Substitutions in a minibinder against aldoketomutase

The target is aldoketomutase from Alphaproteobacteria: MADKDAAKGVRPSVYGFGIGVSDLKRSNAFYTELLGMKRVMDFSLSHMDEIVLLYPDGGSSLVLMHWTDGSTRDYANNPVKIVVRLEDPKAVADKIRAAGYRIIREPEPAPEVGGFIVGFAKDPDGYLVELLDAKQS

The starting binder is: DPYFKVTQEEIEEELKEFYDDFGISPEDLADFARKILSSIERNGGVTNERELRRAIRVALFFIIQ

The predicted pose of the binder on its target:
């Protein structure tokens, strides 16, 4: 192939992002058991523990972070929105509700996005999670 | 029944794309690869090379702090 630099690509991407959580086991269960993510790694750093989650078929990774150094952290209700594409947003919302977490909006058609199914829930620390229908594509 | 075996050598190869620019020693590269491999195995492995590369890349950015 002619140009190695062009072949390396010039397409930026988000490999992953981290969110602070008050309880790693609880948040891991939320994202794996209810939202269907896969836990692929965990690490213990000097000041925090981390769990790395992803969907097998693609997308960015989500890293759950919990500080272990005795520092004070405010994990609750930070203004962050996590958007996930799901095969069945309604079924996921039912699982979230059955587990005792808040459903802010039942998954249903949203006119502002052309009628695609959109739902909202809160994770264990209050992070907003948008439940988007993967089937629109 | 695992279909995709992960070796330390494969992880080292992927890491070299980043660490050749940093001048990391072979010993430190191997140590990092061992930590990643141990973590992947502890969590049940990965199913294919694409998943492995995604995992390794996230590890680079979240265990170096």

All structures and outcomes described here are computed predictions, plausible but not verified by measurement.

1. In the starting binder, which is the first reference, Phe62 rests on target Gly16, Phe17, Gly18 and Val63, while Gln65 grazes target Leu45, His47, Met48 and Glu50. Is p.Phe62Tyr + p.Gln65Met expected to give the target a stronger partner than the reference? Prediction: No, a much weaker one, and the reference stays. The mutant has no reliable placement on the target. An added hydroxyl may be hard to accommodate where the ring meets the target's strands, but either substitution could be responsible.

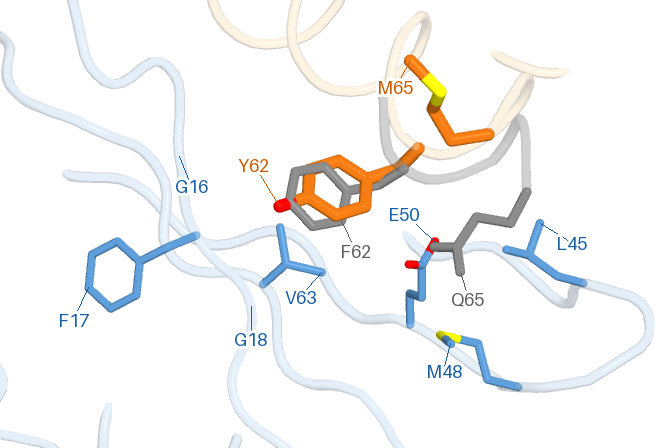
Binder p.Phe62Tyr + p.Gln65Met, with old side chains gray and new ones orange, beside target Gly16, Phe17, Gly18, Met48, Glu50 and Val63 in blue. These views use one predicted model apiece and draw its polar contacts as dashes; a bond that most other predictions lack is treated as absent in the text.

2. Binder Ile40, in helix 2, lies against target Met41, and binder Val58, in helix 3, against target Val52 and Ser61. True or false: p.Ile40Ala + p.Val58Thr would cost the binder some predicted binding. Prediction: True, binding is lost, and the mutant is dropped. Binder Thr58 keeps valine's contacts and adds a hydrogen bond to target Ser61, but Ala40 only brushes target Met41, and nearby packing shifts. Reduced nonpolar cover for that methionine may explain the loss.

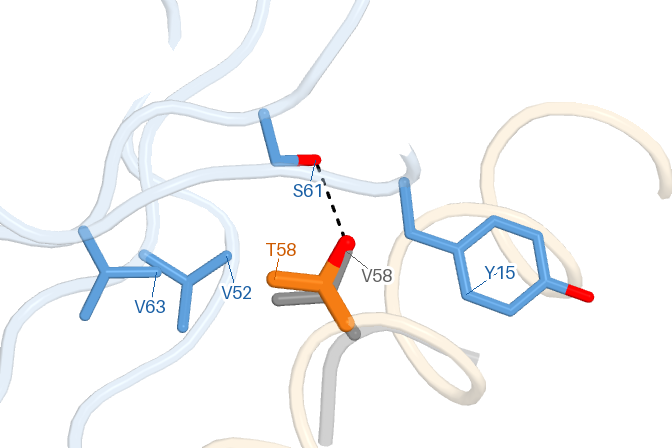
Binder p.Val58Thr with target Tyr15, Val52, Ser61 and Val63.

3. In binder helix 3, Arg54 contacts target Leu54 and Gly58 and hydrogen-bonds to the backbone of target Tyr55, Pro56, Gly58 and Gly59. Binder Phe62 covers target Gly16 to Gly18 and Val63. What does p.Arg54Val + p.Phe62Ser do to the modelled strength of the complex? Prediction: Weakens it, so the reference stands. Binder Val54 hardly reaches the target, and Ser62 trades the ring's packing for a hydrogen bond to target Glu50. Both shorter side chains probably give up useful interactions.

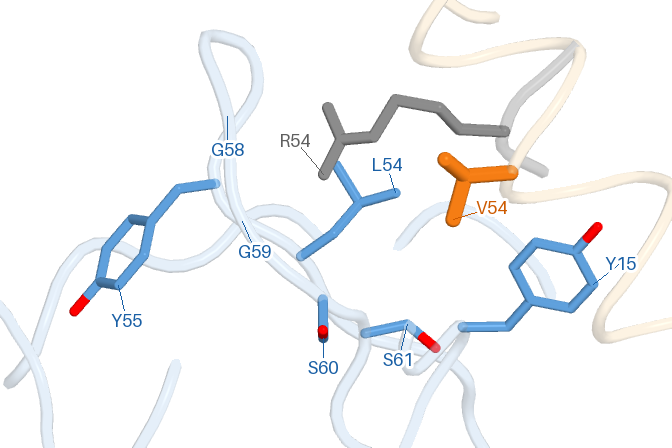
Binder p.Arg54Val with target Tyr15, Leu54, Tyr55 and Gly58 to Ser61.

4. Binder Arg42, in helix 2, forms a salt bridge with target Asp42 and hydrogen-bonds to its backbone. The binder's terminal Gln65 skims the region around target His47. Does p.Arg42Asn + p.Gln65Tyr weaken or strengthen predicted binding? Prediction: Weakens, and neither substitution is kept. Binder Asn42 makes no lasting contact, Tyr65 remains peripheral, and Phe62 slips off target Gly16. The likeliest cause is that asparagine lacks the reach and charge to pair with the target's aspartate.

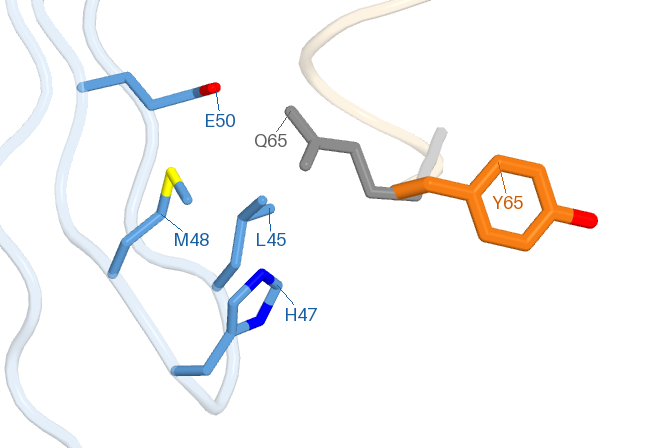
Binder p.Gln65Tyr with target Leu45, His47, Met48 and Glu50.

5. Binder Asn43, in helix 2, hydrogen-bonds to target Arg39 and Asp42 and lies along target Arg39 to Met41. Binder Val58 meets target Val52 and Ser61. Is modelled complex formation favoured or disfavoured by p.Asn43Asp + p.Val58Ile? Prediction: Strongly disfavoured, leaving the reference unchanged. No dependable bound arrangement emerges. Aspartate lacks the amide's hydrogen-bond donor and might be repelled by target Asp42, although the bulkier isoleucine could also contribute.

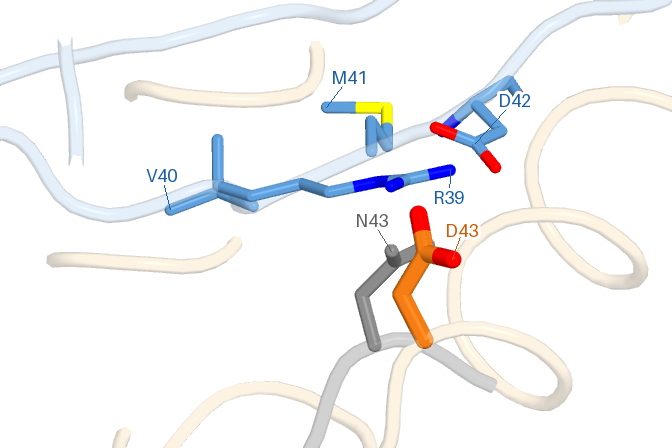
Binder p.Asn43Asp with target Arg39, Val40, Met41 and Asp42.

6. In binder helix 3, Glu51 touches target Lys38 and Leu54, forming a salt bridge with the lysine, and Val58 sits on target Val52 and Ser61. Is p.Glu51Met + p.Val58Thr expected to give the target a stronger partner? Prediction: Yes, a stronger partner, which becomes the reference. Binder Met51 lies against target Lys38, Leu54 and Pro56, while Thr58 retains its packing and hydrogen-bonds to target Ser61. Methionine plausibly suits the leucine and proline surface, and threonine offers a hydroxyl at about valine's size. Thr58 also appears in mutant 2, which casts suspicion on Ala40 there.

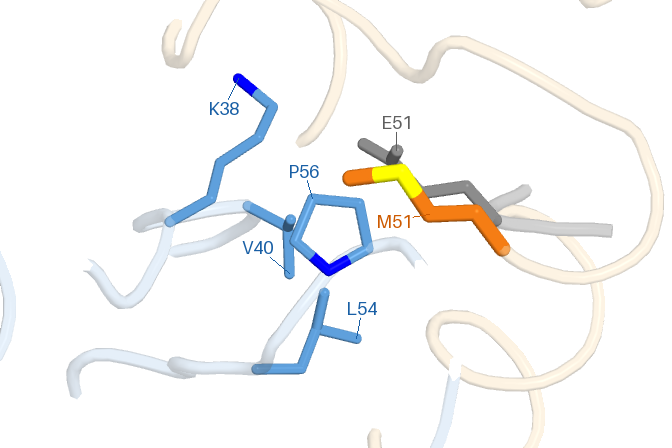
Binder p.Glu51Met with target Lys38, Val40, Leu54 and Pro56.

7. Binder Gly45, in the loop between helices 2 and 3, now just brushes target Lys38, and binder Arg50, in helix 3, has no persistent target contact. True or false: p.Gly45Asn + p.Arg50Asp would cost some predicted binding. Prediction: False; the mutant gains binding and becomes the reference. Binder Asn45 leans on target Lys38 and hydrogen-bonds to the backbone of target Arg39, while Asp50 grazes target Pro56. Binder Val46 settles on target Val40, though Met51 leaves target Lys38. Closer attachment of the loop to this strand probably helps, but neither substitution is tested alone.

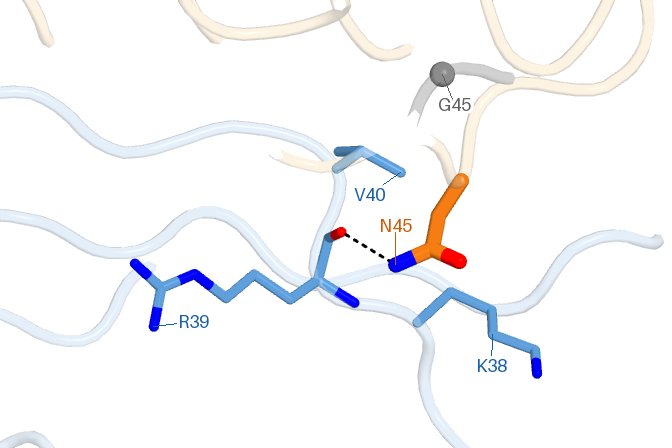
Binder p.Gly45Asn with target Lys38, Arg39 and Val40, the old binder superimposed on the new pose.

8. Binder Asp20 sits in a loop without steady target contact, whereas binder Asn43 hydrogen-bonds to target Arg39 and Asp42. What does p.Asp20Lys + p.Asn43Ile do to the computed strength of the complex? Prediction: Weakens it, and the pair is discarded. Binder Ile43 touches the strand but loses those hydrogen bonds. Binder Arg42 also loses its bond to the backbone of target Asp42 and approaches the similarly charged target Arg39. Disruption of this polar network is the likely cost.

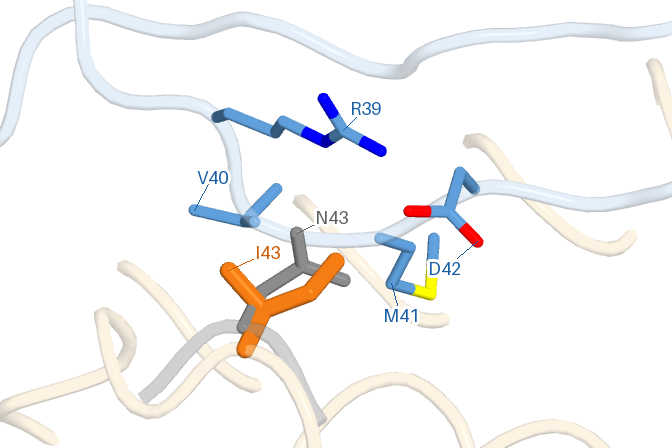
Binder p.Asn43Ile with target Arg39, Val40, Met41 and Asp42.

9. Binder Ile40 rests on target Met41, close to where binder Asn43 bonds with target Arg39 and Asp42. Does p.Ile40Ala + p.Asn43Ile weaken or strengthen predicted binding? Prediction: Weakens, so the reference holds. Binder Ala40 still contacts target Met41 this time, and Ile43 lies along target Arg39 to Asp42. The amide's hydrogen bonds are again missing, and binder Arg42 is disturbed as in mutant 8, suggesting that nonpolar contact is a poor replacement here.

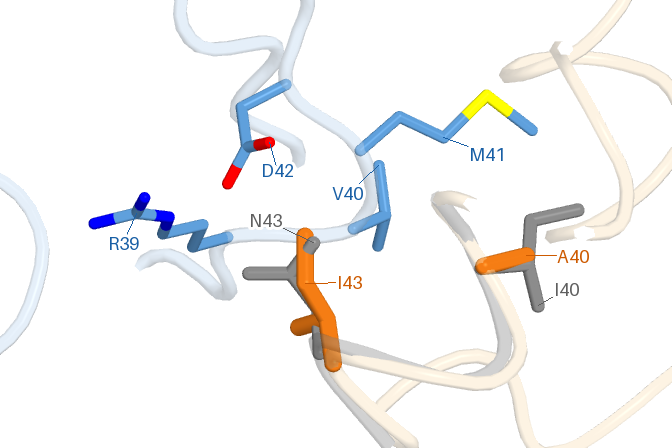
Binder p.Ile40Ala + p.Asn43Ile with target Arg39 to Asp42.

10. Binder Lys35, in helix 2, grazes target Phe43; Asn43 bonds with target Arg39 and Asp42; and Ala59, in helix 3, meets target Met41 and Phe43. Is modelled complex formation favoured or disfavoured by p.Lys35Arg + p.Asn43Ile + p.Ala59Leu? Prediction: Disfavoured, and none is retained. Binder Arg35 contacts target Phe43 and bonds to the backbone of target Ser44, while Leu59 additionally reaches target Val52. However, binder Ser39 loses its packing, and Ile43 again comes with lost hydrogen bonds and a disturbed binder Arg42. These losses seem to outweigh the additions.

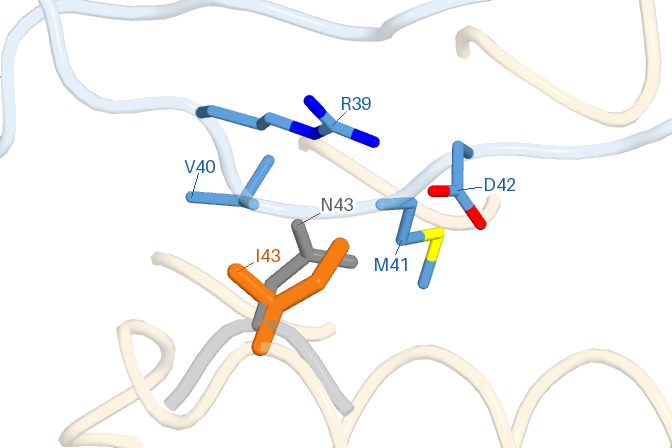
Binder p.Asn43Ile beside target Arg39 to Asp42.

11. Binder Asn45 touches target Lys38 and bonds to the backbone of target Arg39, while binder Ala55, in helix 3, sits against target Met41. Is p.Asn45Ile + p.Ala55Gly expected to give the target a stronger partner? Prediction: No, a far weaker one, which is set aside. Its position on the target is uncertain, so new contacts cannot be assigned. Isoleucine's side chain cannot hydrogen-bond, and glycine removes a methyl group and may loosen the helix; either could matter.

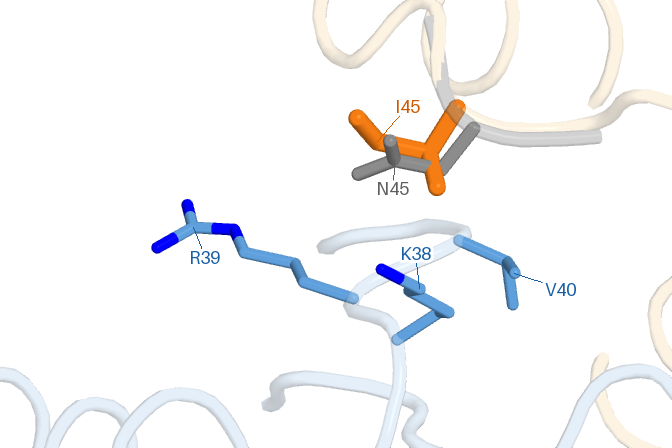
Binder p.Asn45Ile with target Lys38, Arg39 and Val40.

12. Binder Met51 covers target Leu54 and Pro56, and binder Arg54 bonds to the backbone of the target loop running from Tyr55 to Gly59. True or false: p.Met51Tyr + p.Arg54Lys would cost some predicted binding. Prediction: True, much binding is lost, and the reference remains. Binder Tyr51 preserves the packing and adds target Val40, but Lys54 only skims the loop. Positive charge alone appears insufficient: arginine's broad guanidinium group can span backbone oxygens in a way that neither lysine nor the earlier valine matches.

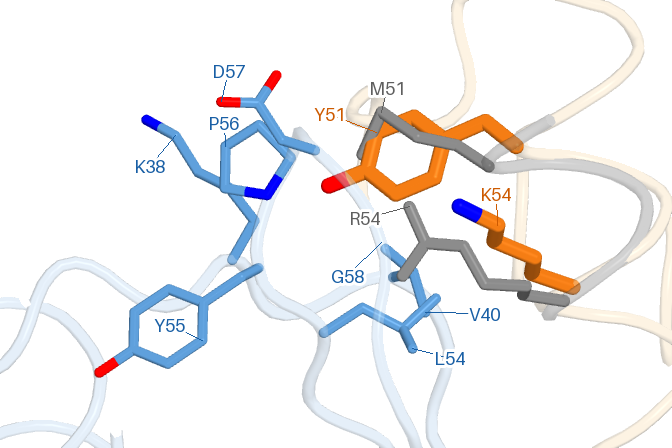
Binder p.Met51Tyr + p.Arg54Lys with target Lys38, Val40 and Leu54 to Gly58.

13. In binder helix 2, Lys35 lightly touches target Phe43, and Ile40 lies against target Met41. What does p.Lys35Gly + p.Ile40Arg do to the modelled strength of the complex? Prediction: Weakens it greatly, and the mutant is dropped. No well-defined complex is obtained. Arginine would put a long, charged side chain into a nonpolar contact, and glycine may destabilise the helix, but their effects cannot be separated.

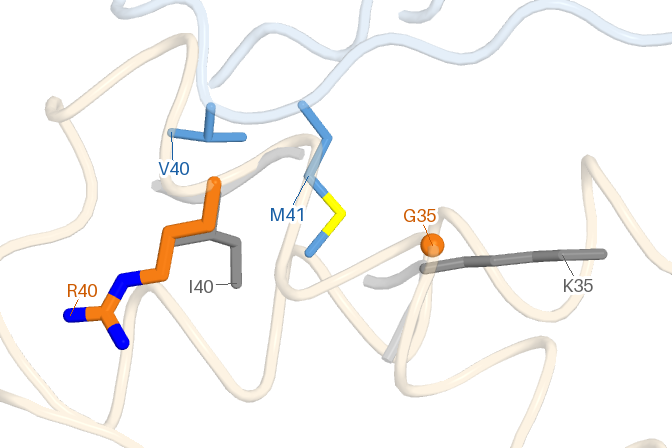
Binder p.Lys35Gly + p.Ile40Arg with target Val40 and Met41.

14. In binder helix 3, Asp50 grazes target Pro56, and Ala55 contacts target Met41. Does p.Asp50Leu + p.Ala55Phe weaken or strengthen predicted binding? Prediction: Weakens it sharply, so neither is carried forward. The mutant cannot be placed with confidence. Phenylalanine may be too large for the space beside target Met41. Together with mutant 11, this hints that alanine's size suits binder position 55, although both mutants carry another substitution.

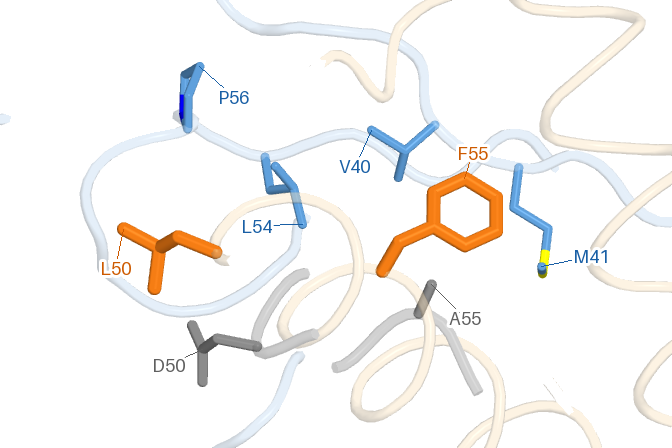
Binder p.Asp50Leu + p.Ala55Phe with target Val40, Met41, Leu54 and Pro56.

15. Binder Asp28 and Phe32, in helix 2, have no lasting target contacts, while binder Phe61, in helix 3, rests on target Tyr15. Is modelled complex formation favoured or disfavoured by p.Asp28Glu + p.Phe32Leu + p.Phe61Gly? Prediction: Favoured, and this mutant becomes the reference. None of the new residues steadily touches the target, but binder Gln65 now lies against target Met48 and hydrogen-bonds to target Glu50. Removing bulky rings may let the binder's tail settle differently, though the contacts do not clearly explain the gain.

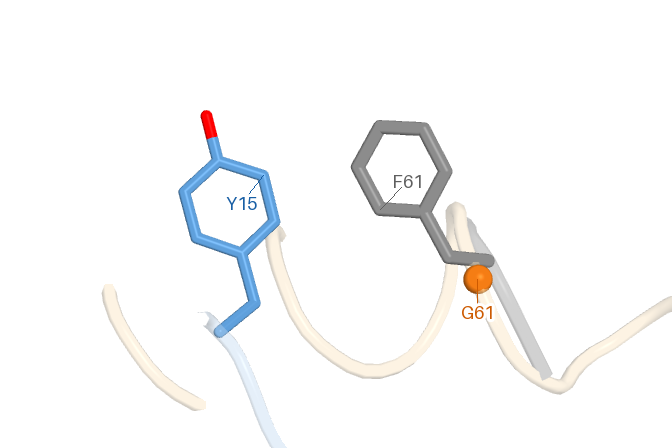
Binder p.Phe61Gly with target Tyr15.

16. Binder Arg42 engages the side chain and backbone of target Asp42, and binder Arg57, in helix 3, leans on target Tyr15. Is p.Arg42Pro + p.Arg57Gly expected to give the target a stronger partner? Prediction: No, a much weaker one, and the reference stays. Binder Pro42 loses contact, Gly57 scarcely reaches target Tyr15, and Asn43 lets go of target Arg39. Binder Ser39 and Glu41 gain backbone hydrogen bonds, and Glu41 pairs with target Arg39, apparently without compensating. Both new residues tend to destabilise helices, which may compound the loss of the arginines.

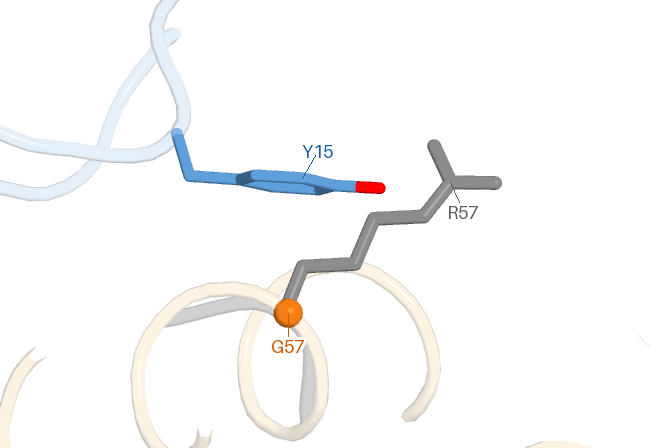
Binder p.Arg57Gly with target Tyr15.

17. Binder Lys16, in helix 1, has no regular target contact; Ala59 meets target Met41 and Phe43; and Ile64, in the tail, brushes target Leu45. True or false: p.Lys16Arg + p.Ala59Leu + p.Ile64Asn would cost some predicted binding. Prediction: True, binding is lost, and the mutant is not kept. Binder Leu59 has the same partners as alanine, Arg16 and Asn64 have no steady ones, and Ala55 gains target Val40. The contacts offer little explanation, though Leu59 also appears in mutant 10 and may crowd the site.

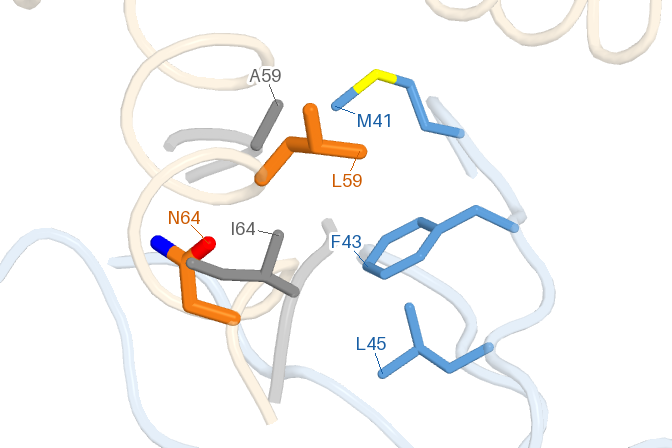
Binder p.Ala59Leu + p.Ile64Asn with target Met41, Phe43 and Leu45.

The best design overall is mutant 15, predicted to bind far better than the starting binder, with a confidently modelled interface. It carries p.Asp28Glu + p.Phe32Leu + p.Gly45Asn + p.Arg50Asp + p.Glu51Met + p.Val58Thr + p.Phe61Gly.

Its sequence is: DPYFKVTQEEIEEELKEFYDDFGISPEELADLARKILSSIERNGNVTNEDMLRRAIRTALGFIIQ

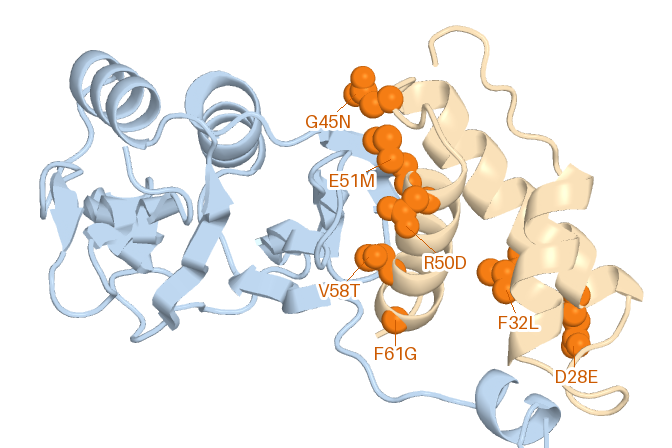
The whole final complex, with the target pale blue, the binder pale orange and side chains that differ from the start as orange spheres.

Against this target, the predictions favour a binder that combines close nonpolar packing with hydrogen bonds to exposed backbone. Along target Lys38 to Asp42, they favour arginine at binder position 42 and asparagines at 43 and 45. The target loop from Tyr55 to Gly59 suits binder Arg54, with a flexible nonpolar residue such as Met51 covering target Leu54 and Pro56. Around target Met41 and Phe43, they favour binder Ile40 and the small Ser39, Ala55 and Ala59. Binder Thr58 supplies a hydroxyl for target Ser61, and Phe62 a flat ring for target Gly16 to Gly18, whereas the ring at binder position 61 appears dispensable.

The predictions argue against replacing binder Arg42, Arg54 or Phe62, putting isoleucine or aspartate at 43 or isoleucine at 45, shrinking or charging 40, resizing 55, or enlarging 59. Because every mutant combines substitutions, each of these single-position preferences remains an inference.